# Nanobody variants against a Pseudomonas aeruginosa zonular occludens toxin domain-containing protein

Target sequence: RVIITNVRGLTRERIFQVMPETPSSCDVINLDLEDLDDMEKMRTWFMWAPRGAFIIFDETQLIFLKSWREADLKRFDFPDGPEAAKASGRPMGWLDAWTRHRHFNWDIILTTPNIAYIRDDIRM

Starting nanobody, numbered sequentially: QVQLQESGGGLVQAGGSLRLSCAASGSIFRKSIFTWYRQAPGKQREWVATMVKEDISFYASSVEGRFTLSRDNAKNTVYLQMNSLKPEDTAVYYCNLLRKGLMYWGQGTQVTVSS

Predicted starting complex, target first:
Amino acid sequence: RVIITNVRGLTRERIFQVMPETPSSCDVINLDLEDLDDMEKMRTWFMWAPRGAFIIFDETQLIFLKSWREADLKRFDFPDGPEAAKASGRPMGWLDAWTRHRHFNWDIILTTPNIAYIRDDIRM
Amino acid sequence: QVQLQESGGGLVQAGGSLRLSCAASGSIFRKSIFTWYRQAPGKQREWVATMVKEDISFYASSVEGRFTLSRDNAKNTVYLQMNSLKPEDTAVYYCNLLRKGLMYWGQGTQVTVSS
């Protein structure tokens, strides 16, 4: 069980305090909003996160920019196309990741100061 | 020319150990996410383990406690130490590297665990 988050101070111990049924083998991966390489890892989370991961991202408007147009999202297409994505057990691209995340058993919590800052394609 | 090179596969009896290596060029090694996958004949490719940062790794439940990731920055190499091997671990093992939205794959190394 893997938790992927950018929330400071979110540790295994603190999660256990809030959700006591959390397994003792829960791994917490903390990514830093101010680190450029961590930002890239957050933006591409669905390309590397294991099945069943729990995604908890704060300040979502800084991670997934509302200004991105369809052409900008093509960078998230799985390399070598849809058959390679299927063979690797990965989404084909941006829209596939956000519309079919339950197929991969991902639980996703996104927070933002204002829901209007969040892209329509990930609000659902 | 080769971006990723796996090695260390072989034939081993159940209960044995192997260490797989994934060597990358220096230009793509730093700050990359490394993933090991495996594929048995007629089966879909299966996630095994991922190293997100130098000291942060996580594992599939089927291998947790038996497999360990590590790295040698001087050799630009990530290792998968596989202990307590089972026949079910028989597969071709692939190293995958993700950096800045680009994926690199090795050619694979065969691991065969006999009962």

All structures and binding outcomes here are computed predictions, not measurements.

## 1. T50Y + R99F + K100R

This variant ranks lower than the starting nanobody. In the parent, T50 (CDR2) and R99 and K100 (CDR3) only graze target W48, D37 and E40, respectively. The variant has no reliable predicted pose, so the loss cannot be traced to any one replacement.

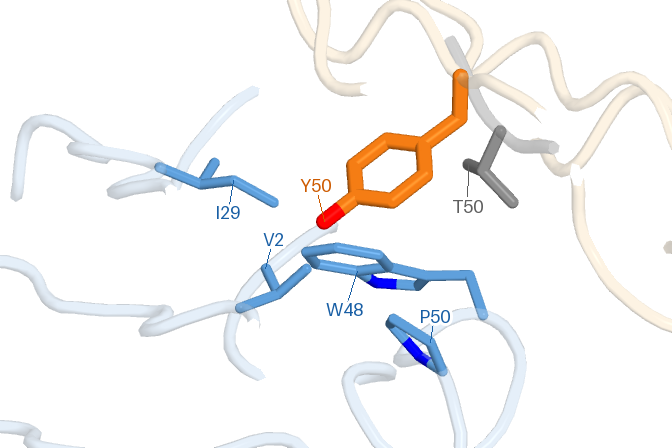
T50Y near target V2, I29, W48 and P50, with the old side chain gray, the new one orange and target residues blue. Each close-up shows one of several predicted models, with close polar atoms joined by dashes; the discussion ignores those that don't recur across predictions.

## 2. K31Y + F58L + L98T

Predicted binding is weaker. The parent's K31 (CDR1) forms a salt bridge with target D37, F58 (CDR2) rests against target V2, I29, W48 and P50, and L98 (CDR3) meets target M47 and W48. A charge goes and two hydrophobic side chains shrink, but the uncertain pose hides which matters.

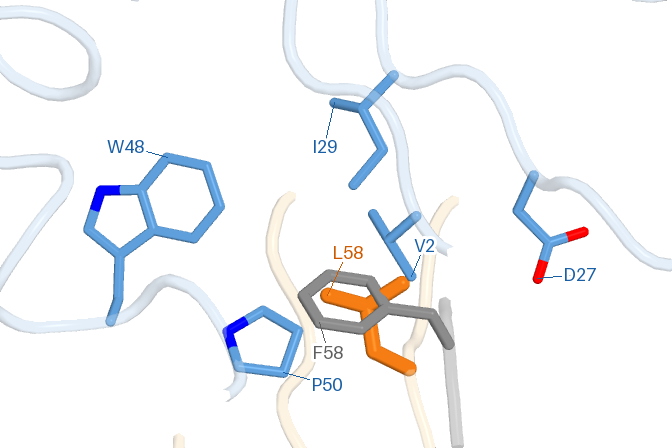
F58L with target V2, D27, I29, W48 and P50.

## 3. I33L

I33L is expected to reduce affinity. In CDR1, isoleucine fits against target K41 and W48, whereas leucine keeps only W48. The two are isomers, so branching near the backbone probably matters here, beyond hydrophobicity alone.

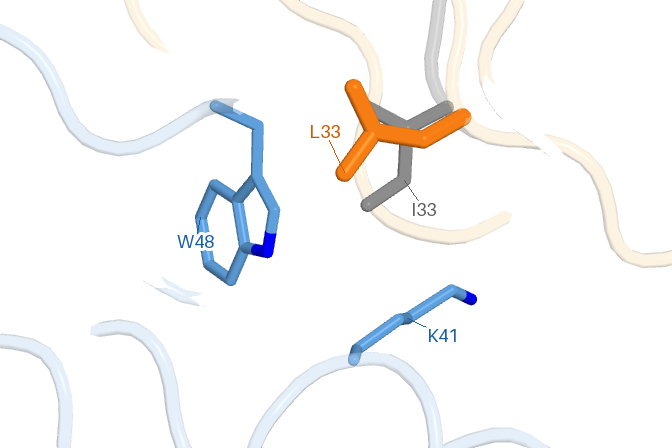
I33L beside target K41 and W48.

## 4. I33G

The glycine variant ranks far lower. No side chain remains to cover target K41 and W48, and the complex cannot be placed with confidence. Together with I33L, this suggests the position needs both nonpolar bulk and a particular shape.

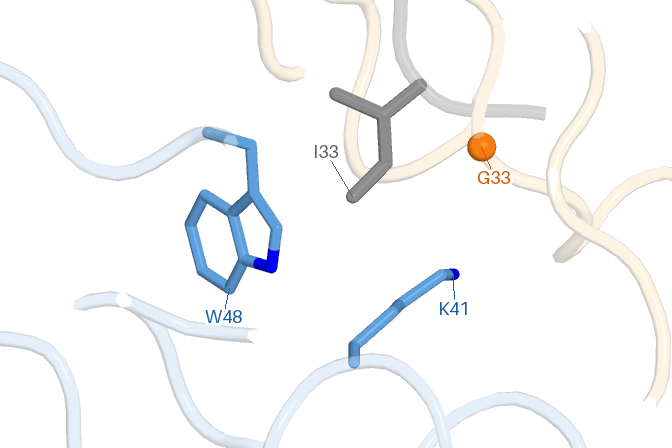
I33G beside target K41 and W48.

## 5. K31R + K53A + F58M

This combination is expected to be a much weaker binder. Arginine keeps the charge facing target D37, alanine cannot form K53's salt bridge from CDR2 to target D38, and methionine swaps a rigid ring for a flexible chain. With no dependable pose, their effects are inseparable.

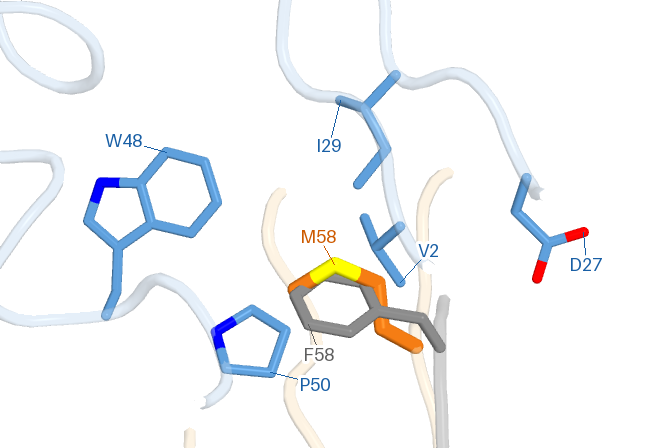
F58M with target V2, D27, I29, W48 and P50.

## 6. G101F

G101F is expected to enhance affinity greatly. The CDR3 glycine hardly reaches target E40 and M47, while phenylalanine lies against the target's helical T44, R75 and F76. The gain likely comes from covering unused surface. This variant becomes the parent.

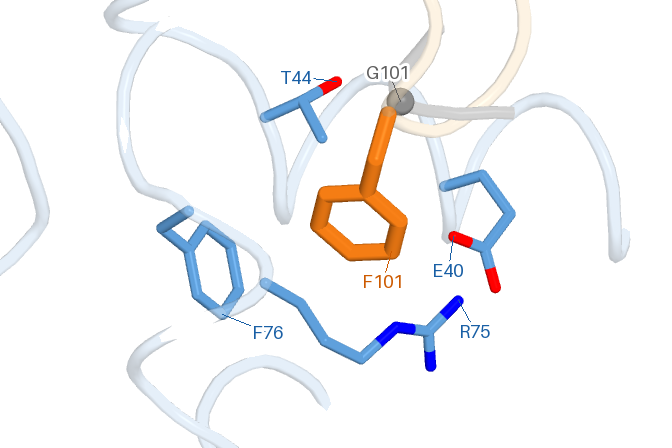
G101F among target E40, T44, R75 and F76.

## 7. L98R

Predicted binding is much weaker. Leucine contacts both target M47 and W48, but arginine retains only M47. A charged group is probably a poor match for this hydrophobic patch.

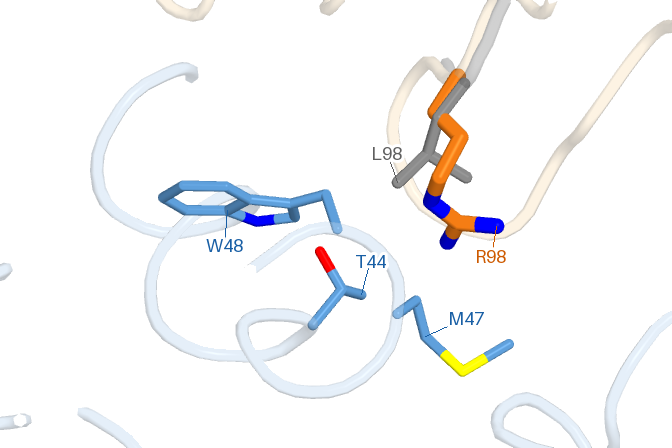
L98R near target T44, M47 and W48.

## 8. K31E

The variant ranks about level with the parent, which is retained. Glutamate still touches target D37, but the salt bridge gives way to two neighboring negative charges. Tolerance of this reversal suggests that the bridge contributes little.

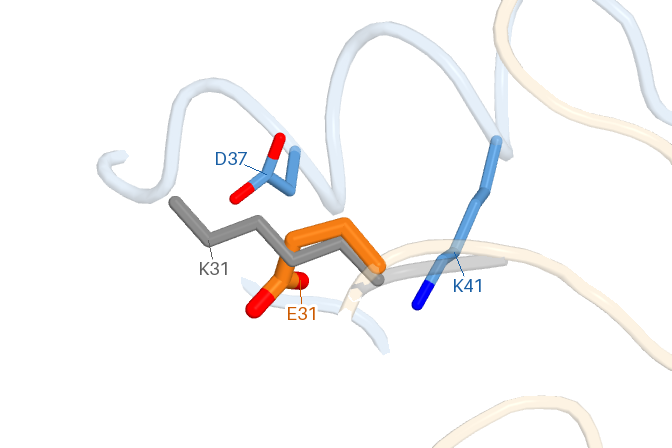
K31E near target D37 and K41.

## 9. F58I

F58I is expected to give a stronger binder. Isoleucine keeps target V2, I29 and P50, gives up W48 and adds D27, while binder K100 now rests against target E40. A compact, branched side chain may fit the target's strands better than a ring. F58I joins G101F in the parent.

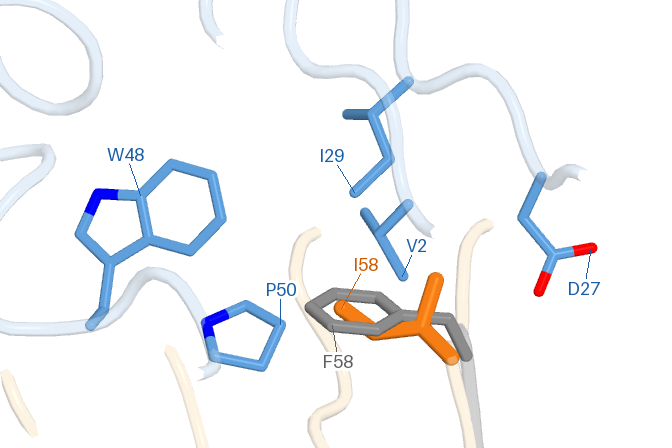
F58I with target V2, D27, I29, W48 and P50.

## 10. T50V + K53M + L98F

These replacements rank far lower. Binder V50 just brushes target P50, where threonine had no consistent contact. M53 trades the salt bridge with target D38 for contact with L31, and F98 adds target T44 to M47 and W48.

Elsewhere, binder Q44 gains a hydrogen bond to target K86's backbone, but CDR2 loosens: V56's precursor I56 leaves target I29, I58 leaves target P50, and V52's backbone hydrogen bond to target K41 gives way to packing. That disruption may explain the drop, though no replacement is isolated.

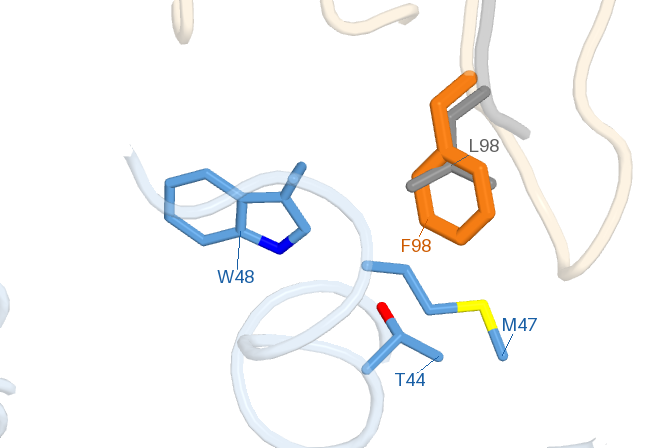
L98F near target T44, M47 and W48.

## 11. K100G

Predicted binding is essentially unchanged, and the parent stays. Lysine lies against target E40, whereas glycine only skims E40 and T44. The lysine contact appears dispensable.

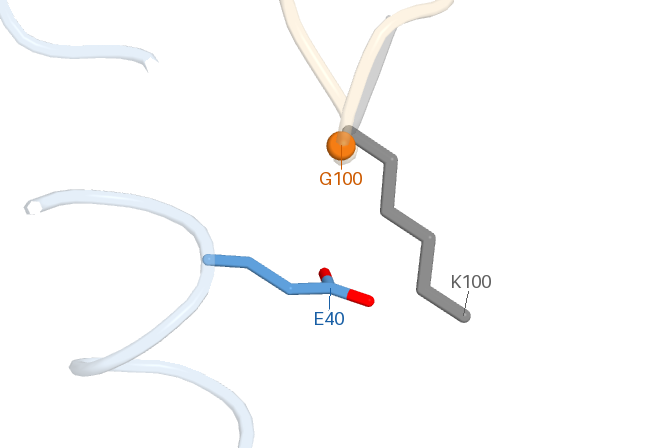
K100G beside target E40.

## 12. I56V

I56V is expected to leave affinity about the same and is not adopted here. The shorter CDR2 side chain still reaches target I29, and binder K53 gains a hydrogen bond to target N30's backbone. Valine seems large enough for this contact.

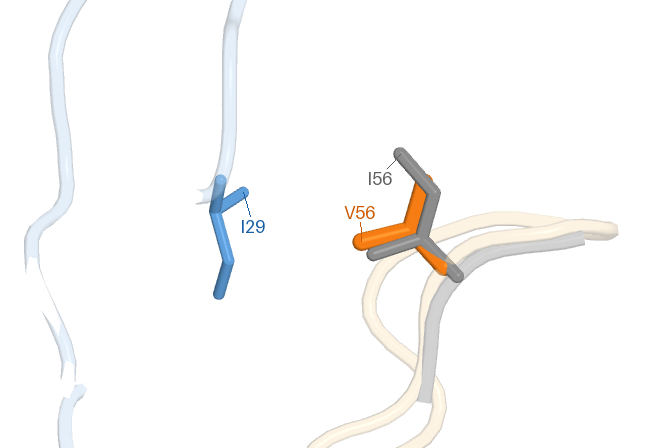
I56V beside target I29.

## 13. L98R

On the parent carrying F58I, this replacement again ranks far lower. Arginine keeps target M47 and loses W48, and binder V52's backbone hydrogen bond to target K41 also disappears. The repeat supports the inference that this patch disfavors a charged side chain.

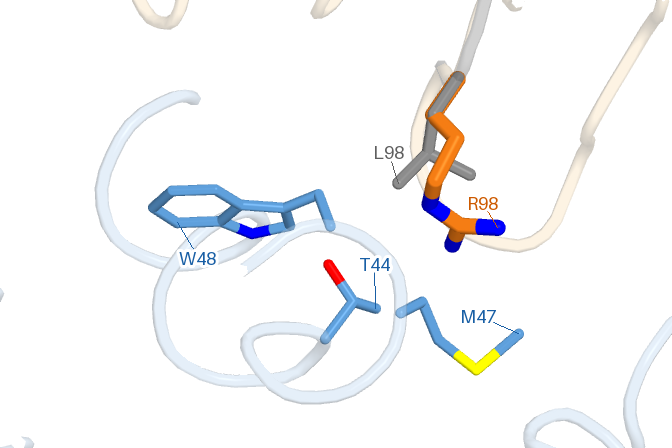
L98R near target T44, M47 and W48.

## 14. I56F

A weaker binder is expected from I56F. Like isoleucine, phenylalanine contacts target I29, and binder K53 gains the same bond to target N30 seen with valine. These contacts do not explain the decline, although the ring may be too bulky.

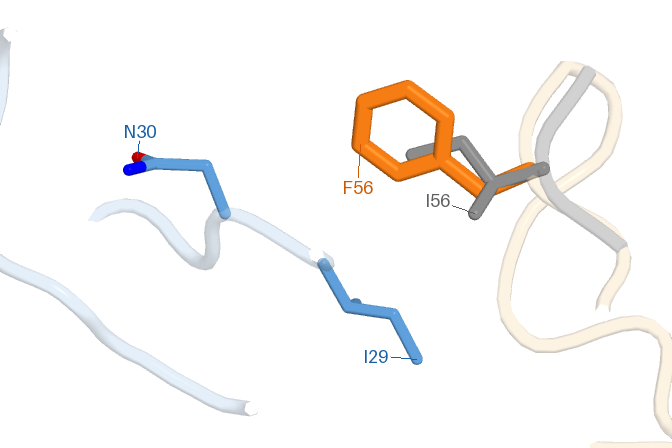
I56F near target I29 and N30.

## 15. L98Y

L98Y is expected to reduce affinity. Tyrosine adds target T44 to M47 and W48, and framework R45 and W105 gain hydrogen bonds to target A87's backbone and S88, respectively. However, binder V52 exchanges its backbone hydrogen bond to target K41 for packing, R99 loses a salt bridge the parent makes with target D37, and K100 leaves target E40. The larger ring may shift the nanobody at the expense of existing contacts.

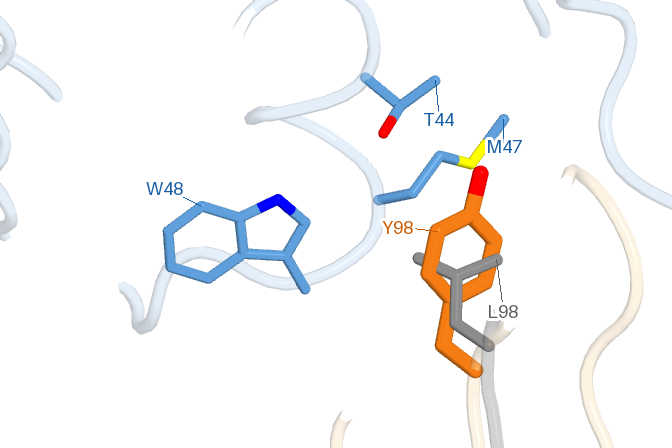
L98Y near target T44, M47 and W48.

## 16. I56V + K100G + F101A

This variant ranks higher and becomes the parent. Binder V56 keeps target I29, while G100 gives up close contact with target E40. A101 retains target R75 and picks up M47, losing T44 and F76. Binder K53 gains its hydrogen bond to target N30's backbone, and R99 loses its salt bridge with target D37.

I56V and K100G each changed little alone, but F101A is never tested separately, so the gain belongs to the combination. Position 101 apparently does not require a ring in this setting.

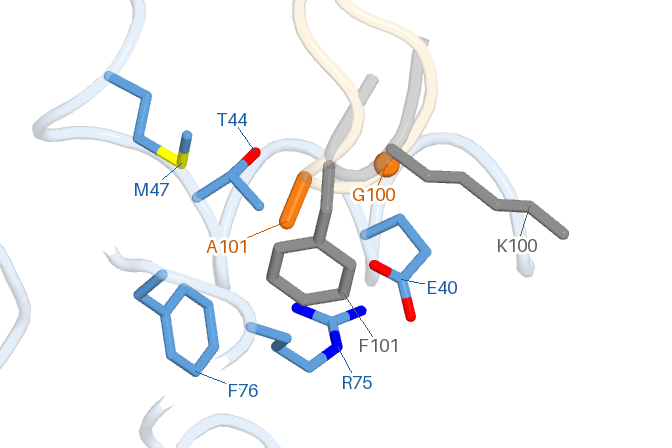
F101A and K100G among target E40, T44, M47, R75 and F76.

## What the predictions favor

The best design carries I56V + F58I + K100G + G101A relative to the start. It ranks far higher than the starting nanobody and has a confidently predicted interface.

Final sequence: QVQLQESGGGLVQAGGSLRLSCAASGSIFRKSIFTWYRQAPGKQREWVATMVKEDVSIYASSVEGRFTLSRDNAKNTVYLQMNSLKPEDTAVYYCNLLRGALMYWGQGTQVTVSS

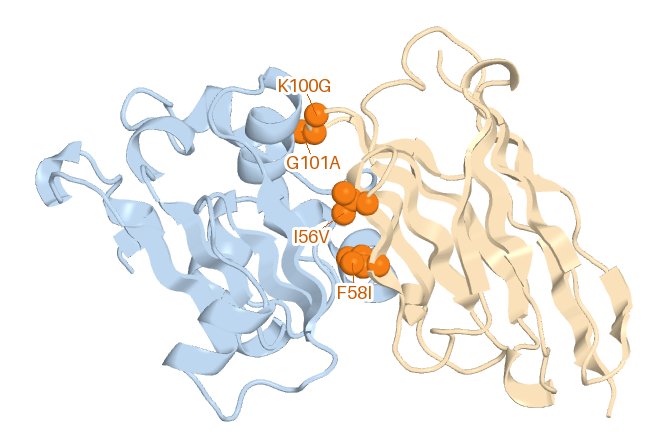
The final complex, with the target pale blue, the nanobody pale orange and side chains that differ from the start as orange spheres.

The predictions favor well-fitted aliphatic side chains on the target's hydrophobic surface. Around target K41, M47 and W48, that means isoleucine at binder position 33 and leucine at 98. On the strands around target I29, it means isoleucine at 58 and valine or isoleucine at 56. Position 101 does better with a nonpolar side chain reaching target R75: phenylalanine, or alanine alongside V56 and G100.

Binder V52 and M103 and framework W47 and W105 add packing, while framework Y37 and R45 hydrogen-bond to target R90 and S88, though none is varied here. Binder K53 pairs with target D38, but its value is never isolated. The positive charges at 31 and 100 appear individually optional.

The replacements to avoid are leucine or glycine at 33, phenylalanine at 56, and arginine or tyrosine at 98. At this target, extra bulk seems useful where it reaches uncovered surface and costly where a smaller side chain already fits.